Minibinder design against a DUF86 domain-containing protein

The target is a DUF86 domain-containing protein from Methanobrevibacter sp.

Target sequence: MIDKNATESMEQAVCYELRNIIKEHGAFYNSEHEGYAILLEEVEELKESVDVIQRYLSDLWTNIRNNEIKNINLDGIGNWARSAAEEAIQVAAVSEKFLSSVNKNTL

Starting binder sequence: MSEEAREVLRILREAIPILKELLPILEDDDDDDDDENVAIIAQFISFLINTLERIARAIEDADRRRRR

Here is the predicted structure of the unmutated complex.
Amino acid sequence: MIDKNATESMEQAVCYELRNIIKEHGAFYNSEHEGYAILLEEVEELKESVDVIQRYLSDLWTNIRNNEIKNINLDGIGNWARSAAEEAIQVAAVSEKFLSSVNKNTL
Amino acid sequence: MSEEAREVLRILREAIPILKELLPILEDDDDDDDDENVAIIAQFISFLINTLERIARAIEDADRRRRR
């Protein structure tokens, strides 16, 4: 179960990032196509961090199979998990802006 | 569905299982109260998983509405 205080802190970070995006680029995307293109760019950056995490998981499995437990790098996994979480805040902010625009048009 | 939306869904569907595989590793190795940094990282990964799932569902729902 996620701690409620941590969830609220992450939601506040999303709000701050959304405010910065609006300040630099405006409150609305020019089109649905532009909205998806910007979101795609952000999730591609997130995927880069996830791919590194997957490589660490693959190394973990290989070390277990080769009986080399001492080579497991948990600090590296934690560092890249933090990196992925930071990217998640950006993705959430972009998606909130985009989904708000789309939902107003479809209701 | 636009080409960009399709690519977003593809990326999300690839990323979510990887993150779900990572989460128990962080929670298992640090179930004591000594390493608060790892616990915070696990909470960020949970938040990320939930956020990505919300986005994927929202895109799928929007596509369903356009087709109907």

All structures and binding changes described here are computational predictions, not experimental observations.

Round 1. The replacements I11→K + I18→T alter the binder's first helix, where I11 packs on target V43, E44 and K47, and I18 on target V50 and Q54. The modelled interface deteriorates sharply, and the starting sequence remains the working design. No reliable pose emerges. Both replacements put polar groups on a largely nonpolar face, and the lysine may also be repelled by target K47.

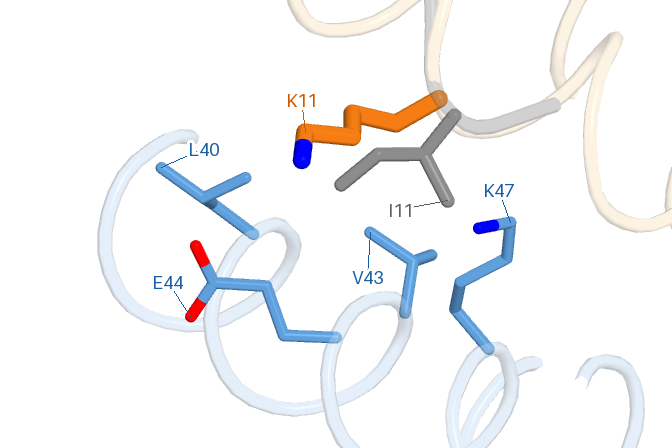
I11→K, overlaid on the earlier pose near target L40, V43, E44 and K47, with the old side chain gray, the new one orange and target residues blue. Only one of the repeated predictions is pictured each time, with dashes for its possible hydrogen bonds; some don't hold up in repeat predictions, and the text doesn't count them.

Round 2. D28→R reverses a charge late in the first helix, where the aspartate has no consistent target contact. Predicted binding is essentially unchanged, and the replacement is not kept. The arginine finds no steady partner either, which probably explains the indifference.

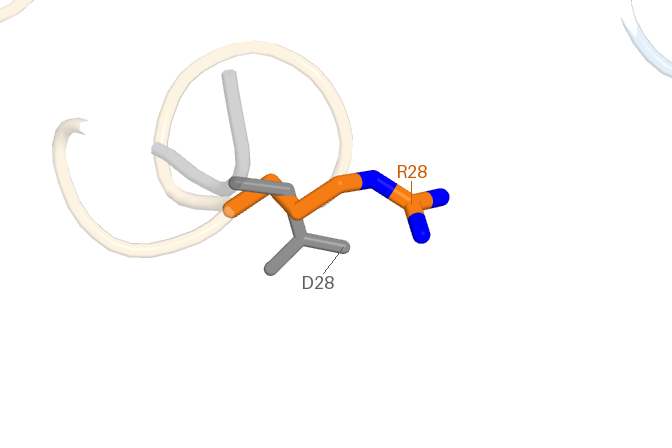
D28→R, with no target residue close enough to draw.

Round 3. A5→V + I18→L enlarges the alanine that rests on target Y36 and reshapes the side chain against target V50 and Q54. The calculation strongly disfavors the pair, which is dropped. The binder can no longer be placed with confidence. Since both replacements are nonpolar, shape is a likelier cause than polarity.

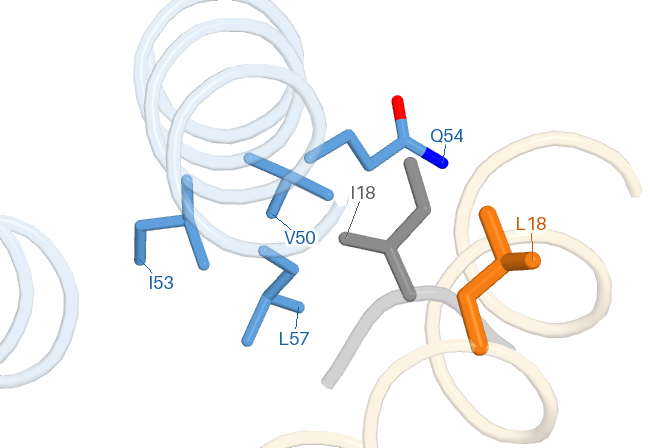
I18→L near target V50, I53, Q54 and L57.

Round 4. A5→I + I18→T revisits the same contacts, with target Y36 and with target V50 and Q54. This variant is predicted to bind far more weakly and is set aside. Its pose is uncertain. Crowding at position 5 and lost nonpolar surface at position 18 are both plausible causes.

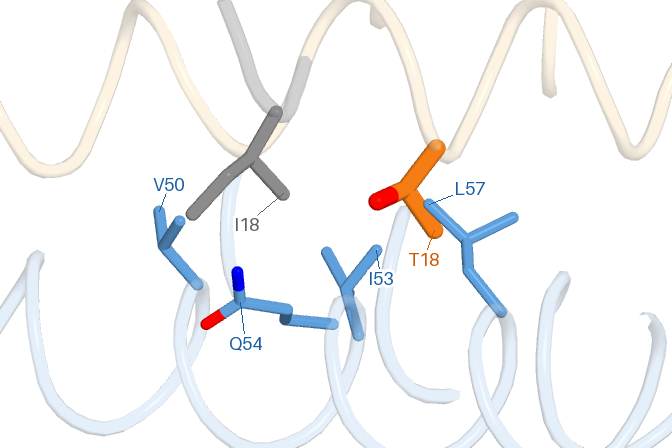
I18→T, overlaid on the earlier pose near target V50, I53, Q54 and L57.

Round 5. A5→W alone changes the residue lying against target Y36. The binder is predicted to bind worse, so the alanine stays. No dependable pose is found. Taken with the valine and isoleucine variants, this suggests that the helix passes too close to the target tyrosine to accommodate a large side chain.

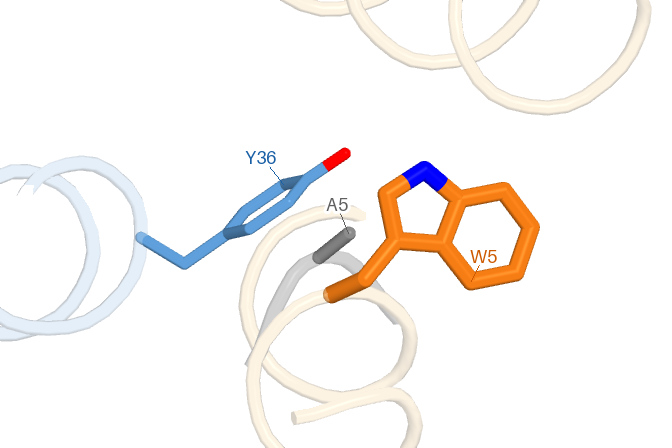
A5→W beside target Y36.

Round 6. In A5→Q + E21→I, the outgoing residues pack on target Y36 and L57, respectively. The modelled interface deteriorates, and neither replacement is retained. The binder's placement is again unclear. Glutamine fits the pattern of larger residues faring poorly at position 5, although the isoleucine may contribute.

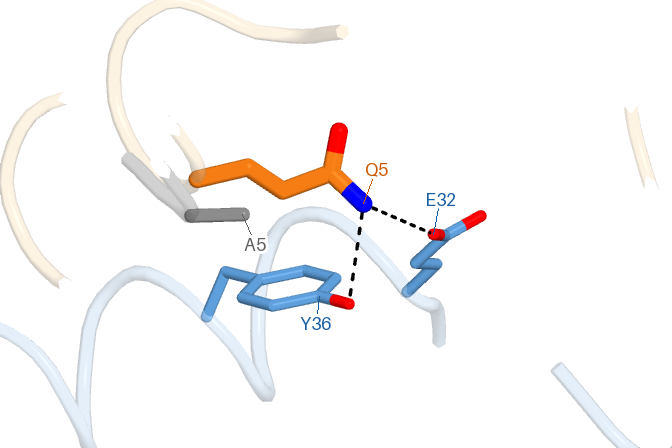
A5→Q near target E32 and Y36.

Round 7. E14→K + L19→H + A62→I + R65→K spans both binder helices. E14 forms a salt bridge with target K47 and L19 packs on target V50, while A62 and R65 only graze target Y36 and T106, respectively. Predicted binding is much weaker, and the set is discarded. Without a credible pose the cause is uncertain, but facing target K47 with another lysine and making position 19 polar could both be costly.

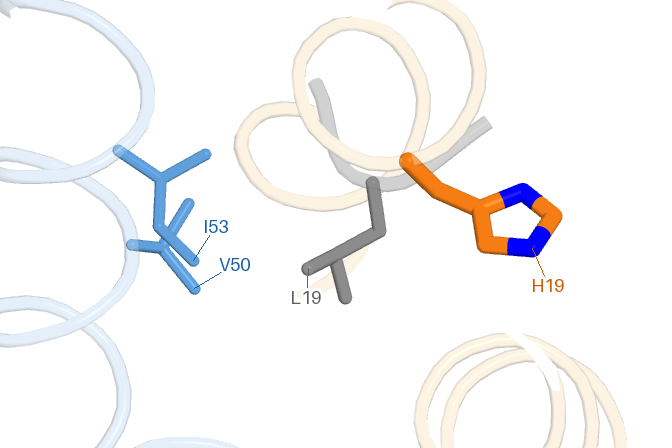
L19→H, overlaid on the earlier pose near target V50 and I53.

Round 8. F44→Y adds a hydroxyl to a second-helix ring that packs on target M10 and A85. The calculation shows no clear preference, and the working design stands. Tyrosine keeps both contacts, suggesting that the ring is what matters. Elsewhere, binder F47 gains target A92 and binder E4 loses target A37.

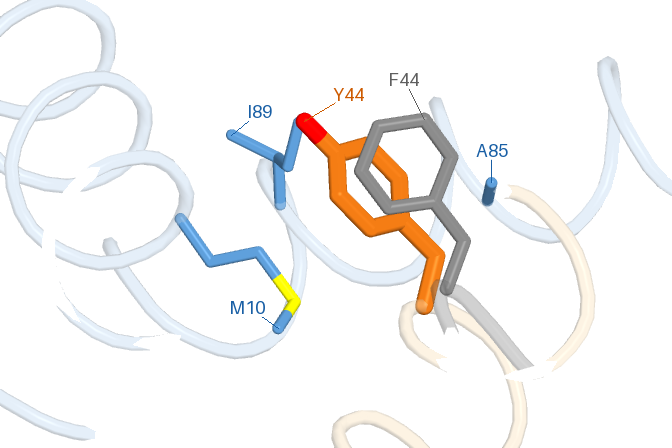
F44→Y near target M10, A85 and I89.

Round 9. S46→M + L52→V affects two second-helix residues, which contact target I2 and L46, respectively. The pair is predicted to bind more weakly and is not adopted. No well-defined pose results. Valine may be too short to reach target L46, or methionine too bulky for its site.

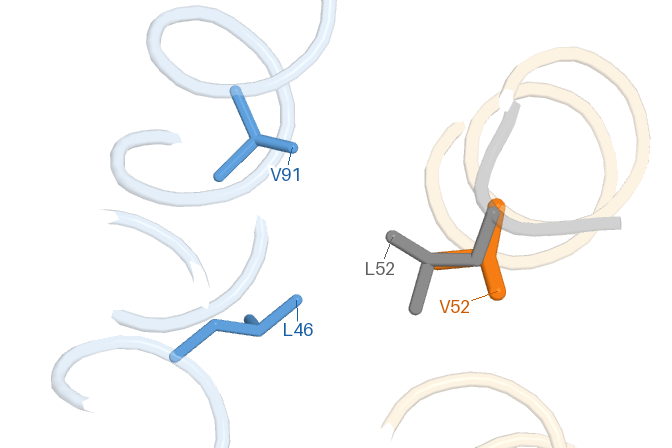
L52→V near target L46 and V91.

Round 10. I18→Q + Q43→R replaces the isoleucine on target V50 and Q54, along with a glutamine that brushes target D3, A6 and M10. The calculation disfavors the combination, leaving the working design unchanged. The pose is unreliable. Every variant lacking I18 has so far fared poorly, hinting that its branched, nonpolar shape matters, but each carries another replacement.

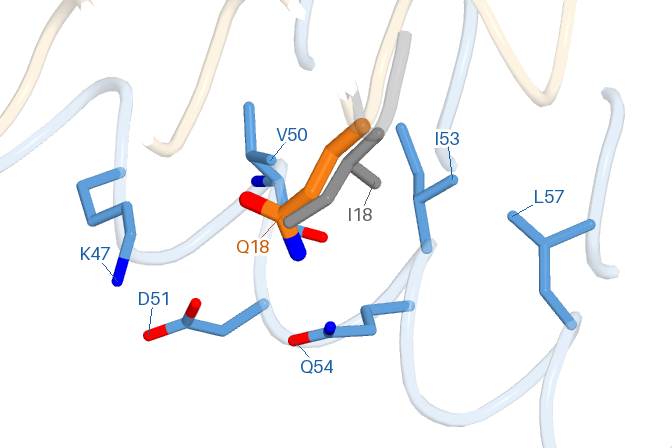
I18→Q, overlaid on the earlier pose near target K47, V50, D51, I53, Q54 and L57.

Round 11. The replacements are A5→V + L26→M + Q43→R + L48→R. A5 rests on target Y36, and L48 on target L46 and A88. L26 lightly touches target I77 and A81, as Q43 does target D3, A6 and M10. The variant is predicted to bind far worse and is abandoned. It has no convincing pose. A charge in the nonpolar site at position 48 is a likely liability, as is enlarging A5.

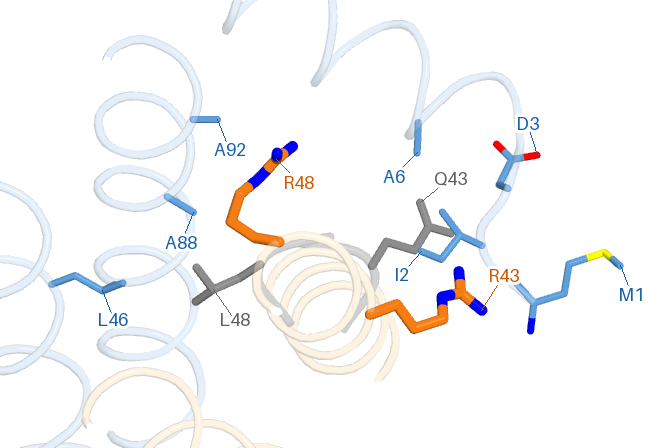
L48→R + Q43→R, overlaid on the earlier pose near target M1, I2, D3, A6, L46, A88 and A92.

Round 12. D29→L + L48→M changes an aspartate at the end of the first helix, in slight contact with target L74, and the leucine on target L46 and A88. The modelled interface improves, and this becomes the working design. L29 lies loosely against target L60, I72 and L74, while M48 packs on target A84, A85 and A88. Flexible methionine may suit this alanine-lined surface, and leucine removes a charge from nonpolar surroundings, but their effects cannot be separated. Nearby, binder I41 gains target I77 and binder F44 gains target A81.

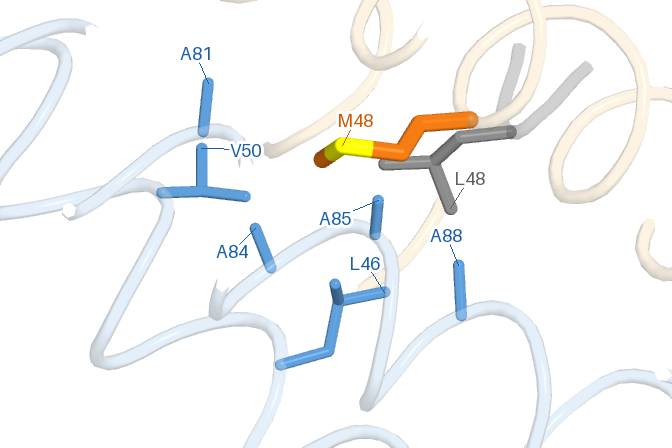
L48→M near target L46, V50, A81, A84, A85 and A88.

Round 13. Next comes V8→I + A15→I + N37→R + F44→Y. V8 packs on target L39 and L40, A15 on target V50, and F44 on target M10, A81, R82 and A85; N37 has no regular partner. The variant is predicted to bind more tightly, and all four replacements carry forward. I8 adds target Y36, and I15 adds target L46 and K47. R37 packs on target L74 and forms a salt bridge with target D75. Fuller packing and the new charge pair plausibly account for the gain, whereas Y44 keeps the same partners and was neutral alone in round 8.

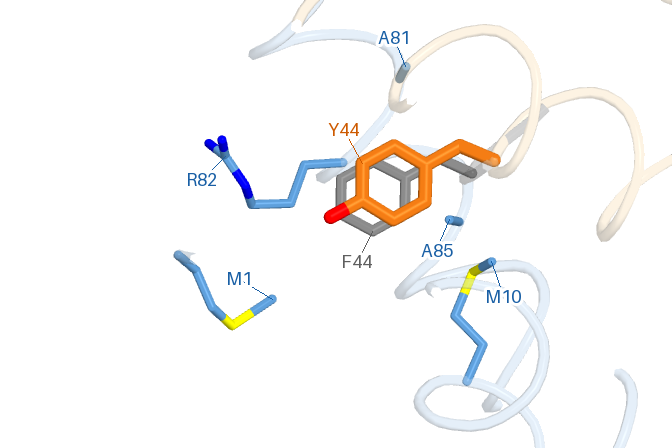
F44→Y near target M1, M10, A81, R82 and A85.

Round 14. D28→R returns, with the aspartate now lying against target I64. The calculation favors the replacement, and it joins the working design. R28 also packs on target I64, and binder M48 gains target W80. Arginine's long aliphatic stem may suit an isoleucine neighbour better than a short carboxylate does. The contrast with round 2 suggests that this position matters only once it reaches the target.

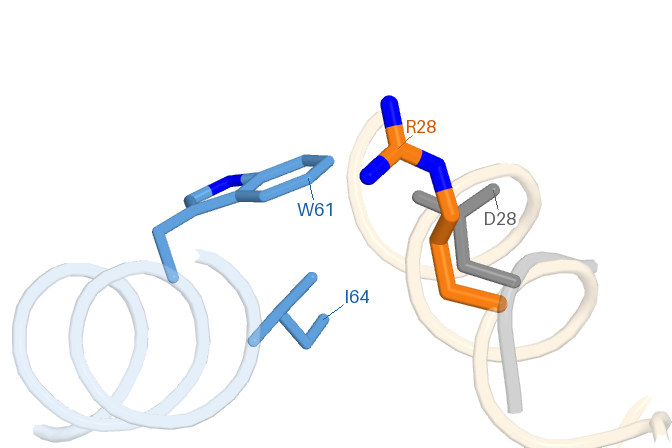
D28→R near target W61 and I64.

Round 15. I18→T + P24→A + I55→V + I59→L makes two replacements in each helix. I18 contacts target V50 and Q54, P24 target W61, I55 target V91 and S95, and I59 target Y36. Predicted binding worsens, and none is kept. T18 retains its partners and V55 adds target A92, but A24 loses target W61, and L59 shifts to target L39 and F98. Weaker packing on the two aromatic residues may be responsible, as may the smaller, more polar threonine.

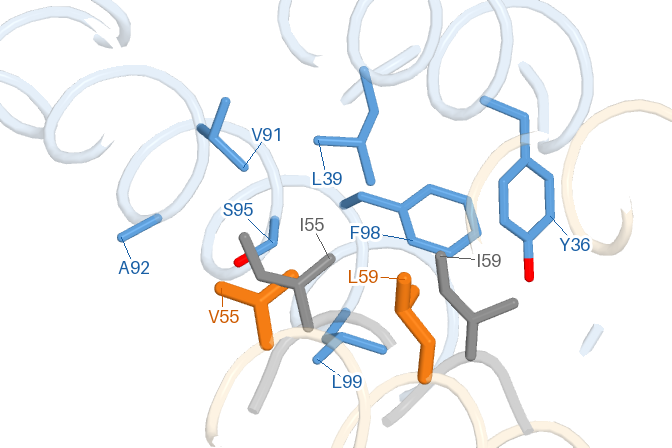
I55→V + I59→L near target Y36, L39, V91, A92, S95, F98 and L99.

Round 16. S2→P + D30→Y alters two binder loop residues. S2 skims target Y36, and D30 makes no lasting contact. The modelled interface is about as good as before, and the pair is not taken up. P2 packs on target Y36, while Y30 remains without a partner. An extra contact at the binder's tip seems to add little.

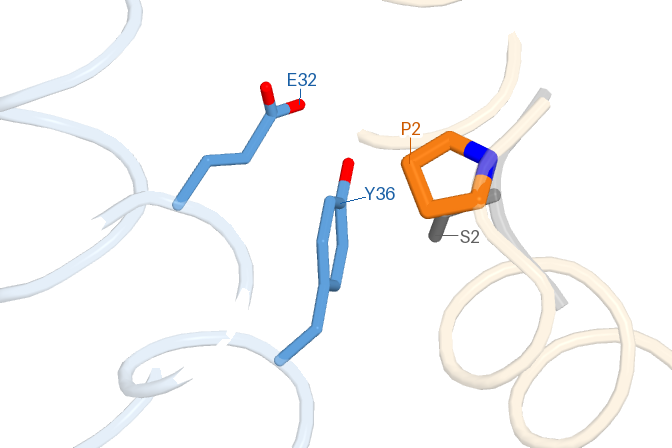
S2→P near target E32 and Y36.

Round 17. L22→S + I59→L replaces a leucine set among target I53, L57 and W80, and the isoleucine on target Y36. The result is predicted to bind more weakly, so both original residues stay. S22 reaches only target L57, and L59 makes glancing contact with target Y36 and F98. Binder L19 loses target W80, and binder E21 and P24 lose their hydrogen bond and packing, respectively, with target W61. Serine probably leaves a hydrophobic pocket underfilled, though L59 may share the blame.

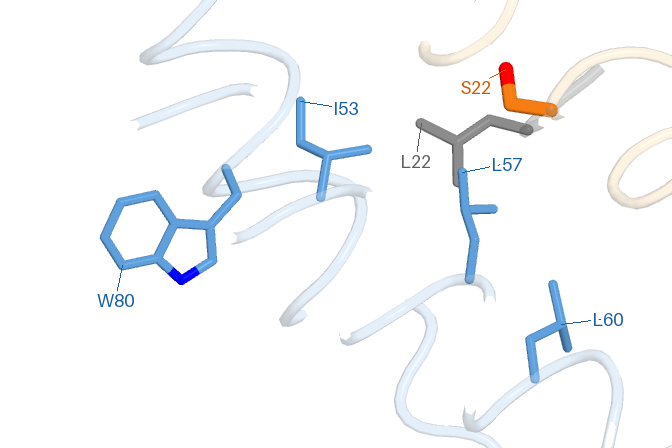
L22→S near target I53, L57, L60 and W80.

Round 18. In L12→F + I25→L + L29→Y + F47→N, the outgoing L12 only just meets target V43. I25 packs on target L60, W61 and I64, L29 on target I69 and I72, and F47 on target M10, V14, A88 and I89. The modelled interface deteriorates markedly, and the variant is rejected. F12 packs on target V43, L25 trades target I64 for L57, and Y29 trades target I72 for I64. N47 retains only target M10, making loss of the aromatic ring the likeliest cause, though it is not tested alone.

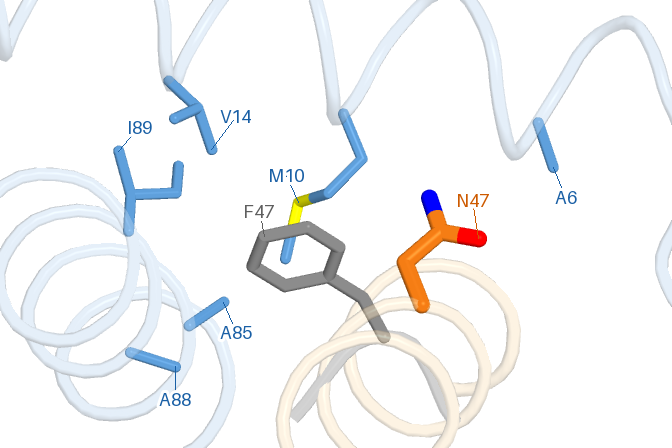
F47→N near target A6, M10, V14, A85, A88 and I89.

The best design overall is that of round 14, carrying V8→I + A15→I + D28→R + D29→L + N37→R + F44→Y + L48→M. It has a confidently modelled interface and is predicted to bind far better than the starting design.

Final binder sequence: MSEEAREILRILREIIPILKELLPILERLDDDDDDERVAIIAQYISFMINTLERIARAIEDADRRRRR

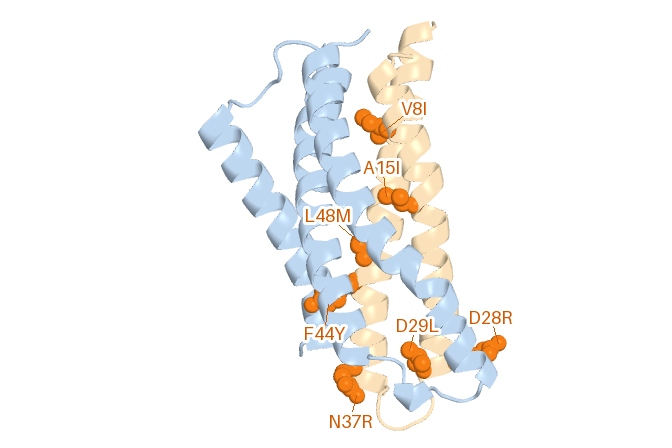
The final complex, with the target pale blue, the binder pale orange and side chains that differ from the start as orange spheres.

For this target, the predictions favor two helices with broad nonpolar faces. On the binder's first helix, they favor a small A5 against target Y36, then aliphatic residues at 8, 11, 15, 18, 19 and 22 along the target surface from L39 to L57. Binder P24, I25, R28 and L29 extend this packing over target W61, I64, I69 and I72. On the second helix, the preferred pattern is phenylalanine or tyrosine at 44 and phenylalanine at 47 over target M10, with methionine at 48 on target W80, A84, A85 and A88. Binder L52, I55 and I59 continue the nonpolar face. Complementary charges accompany it: binder E14, R37 and R66 pair with target K47, D75 and E32, respectively.

The calculations disfavor variants that enlarge binder position 5, reverse the charge at 14, or put polar or charged side chains at 11, 18, 19, 22, 47 or 48. Even variants with leucine for I18 or I59 fare poorly. Most of these preferences are inferred from combined replacements; only the cost of A5→W, the tolerance of F44→Y and the context-dependent benefit of D28→R are isolated.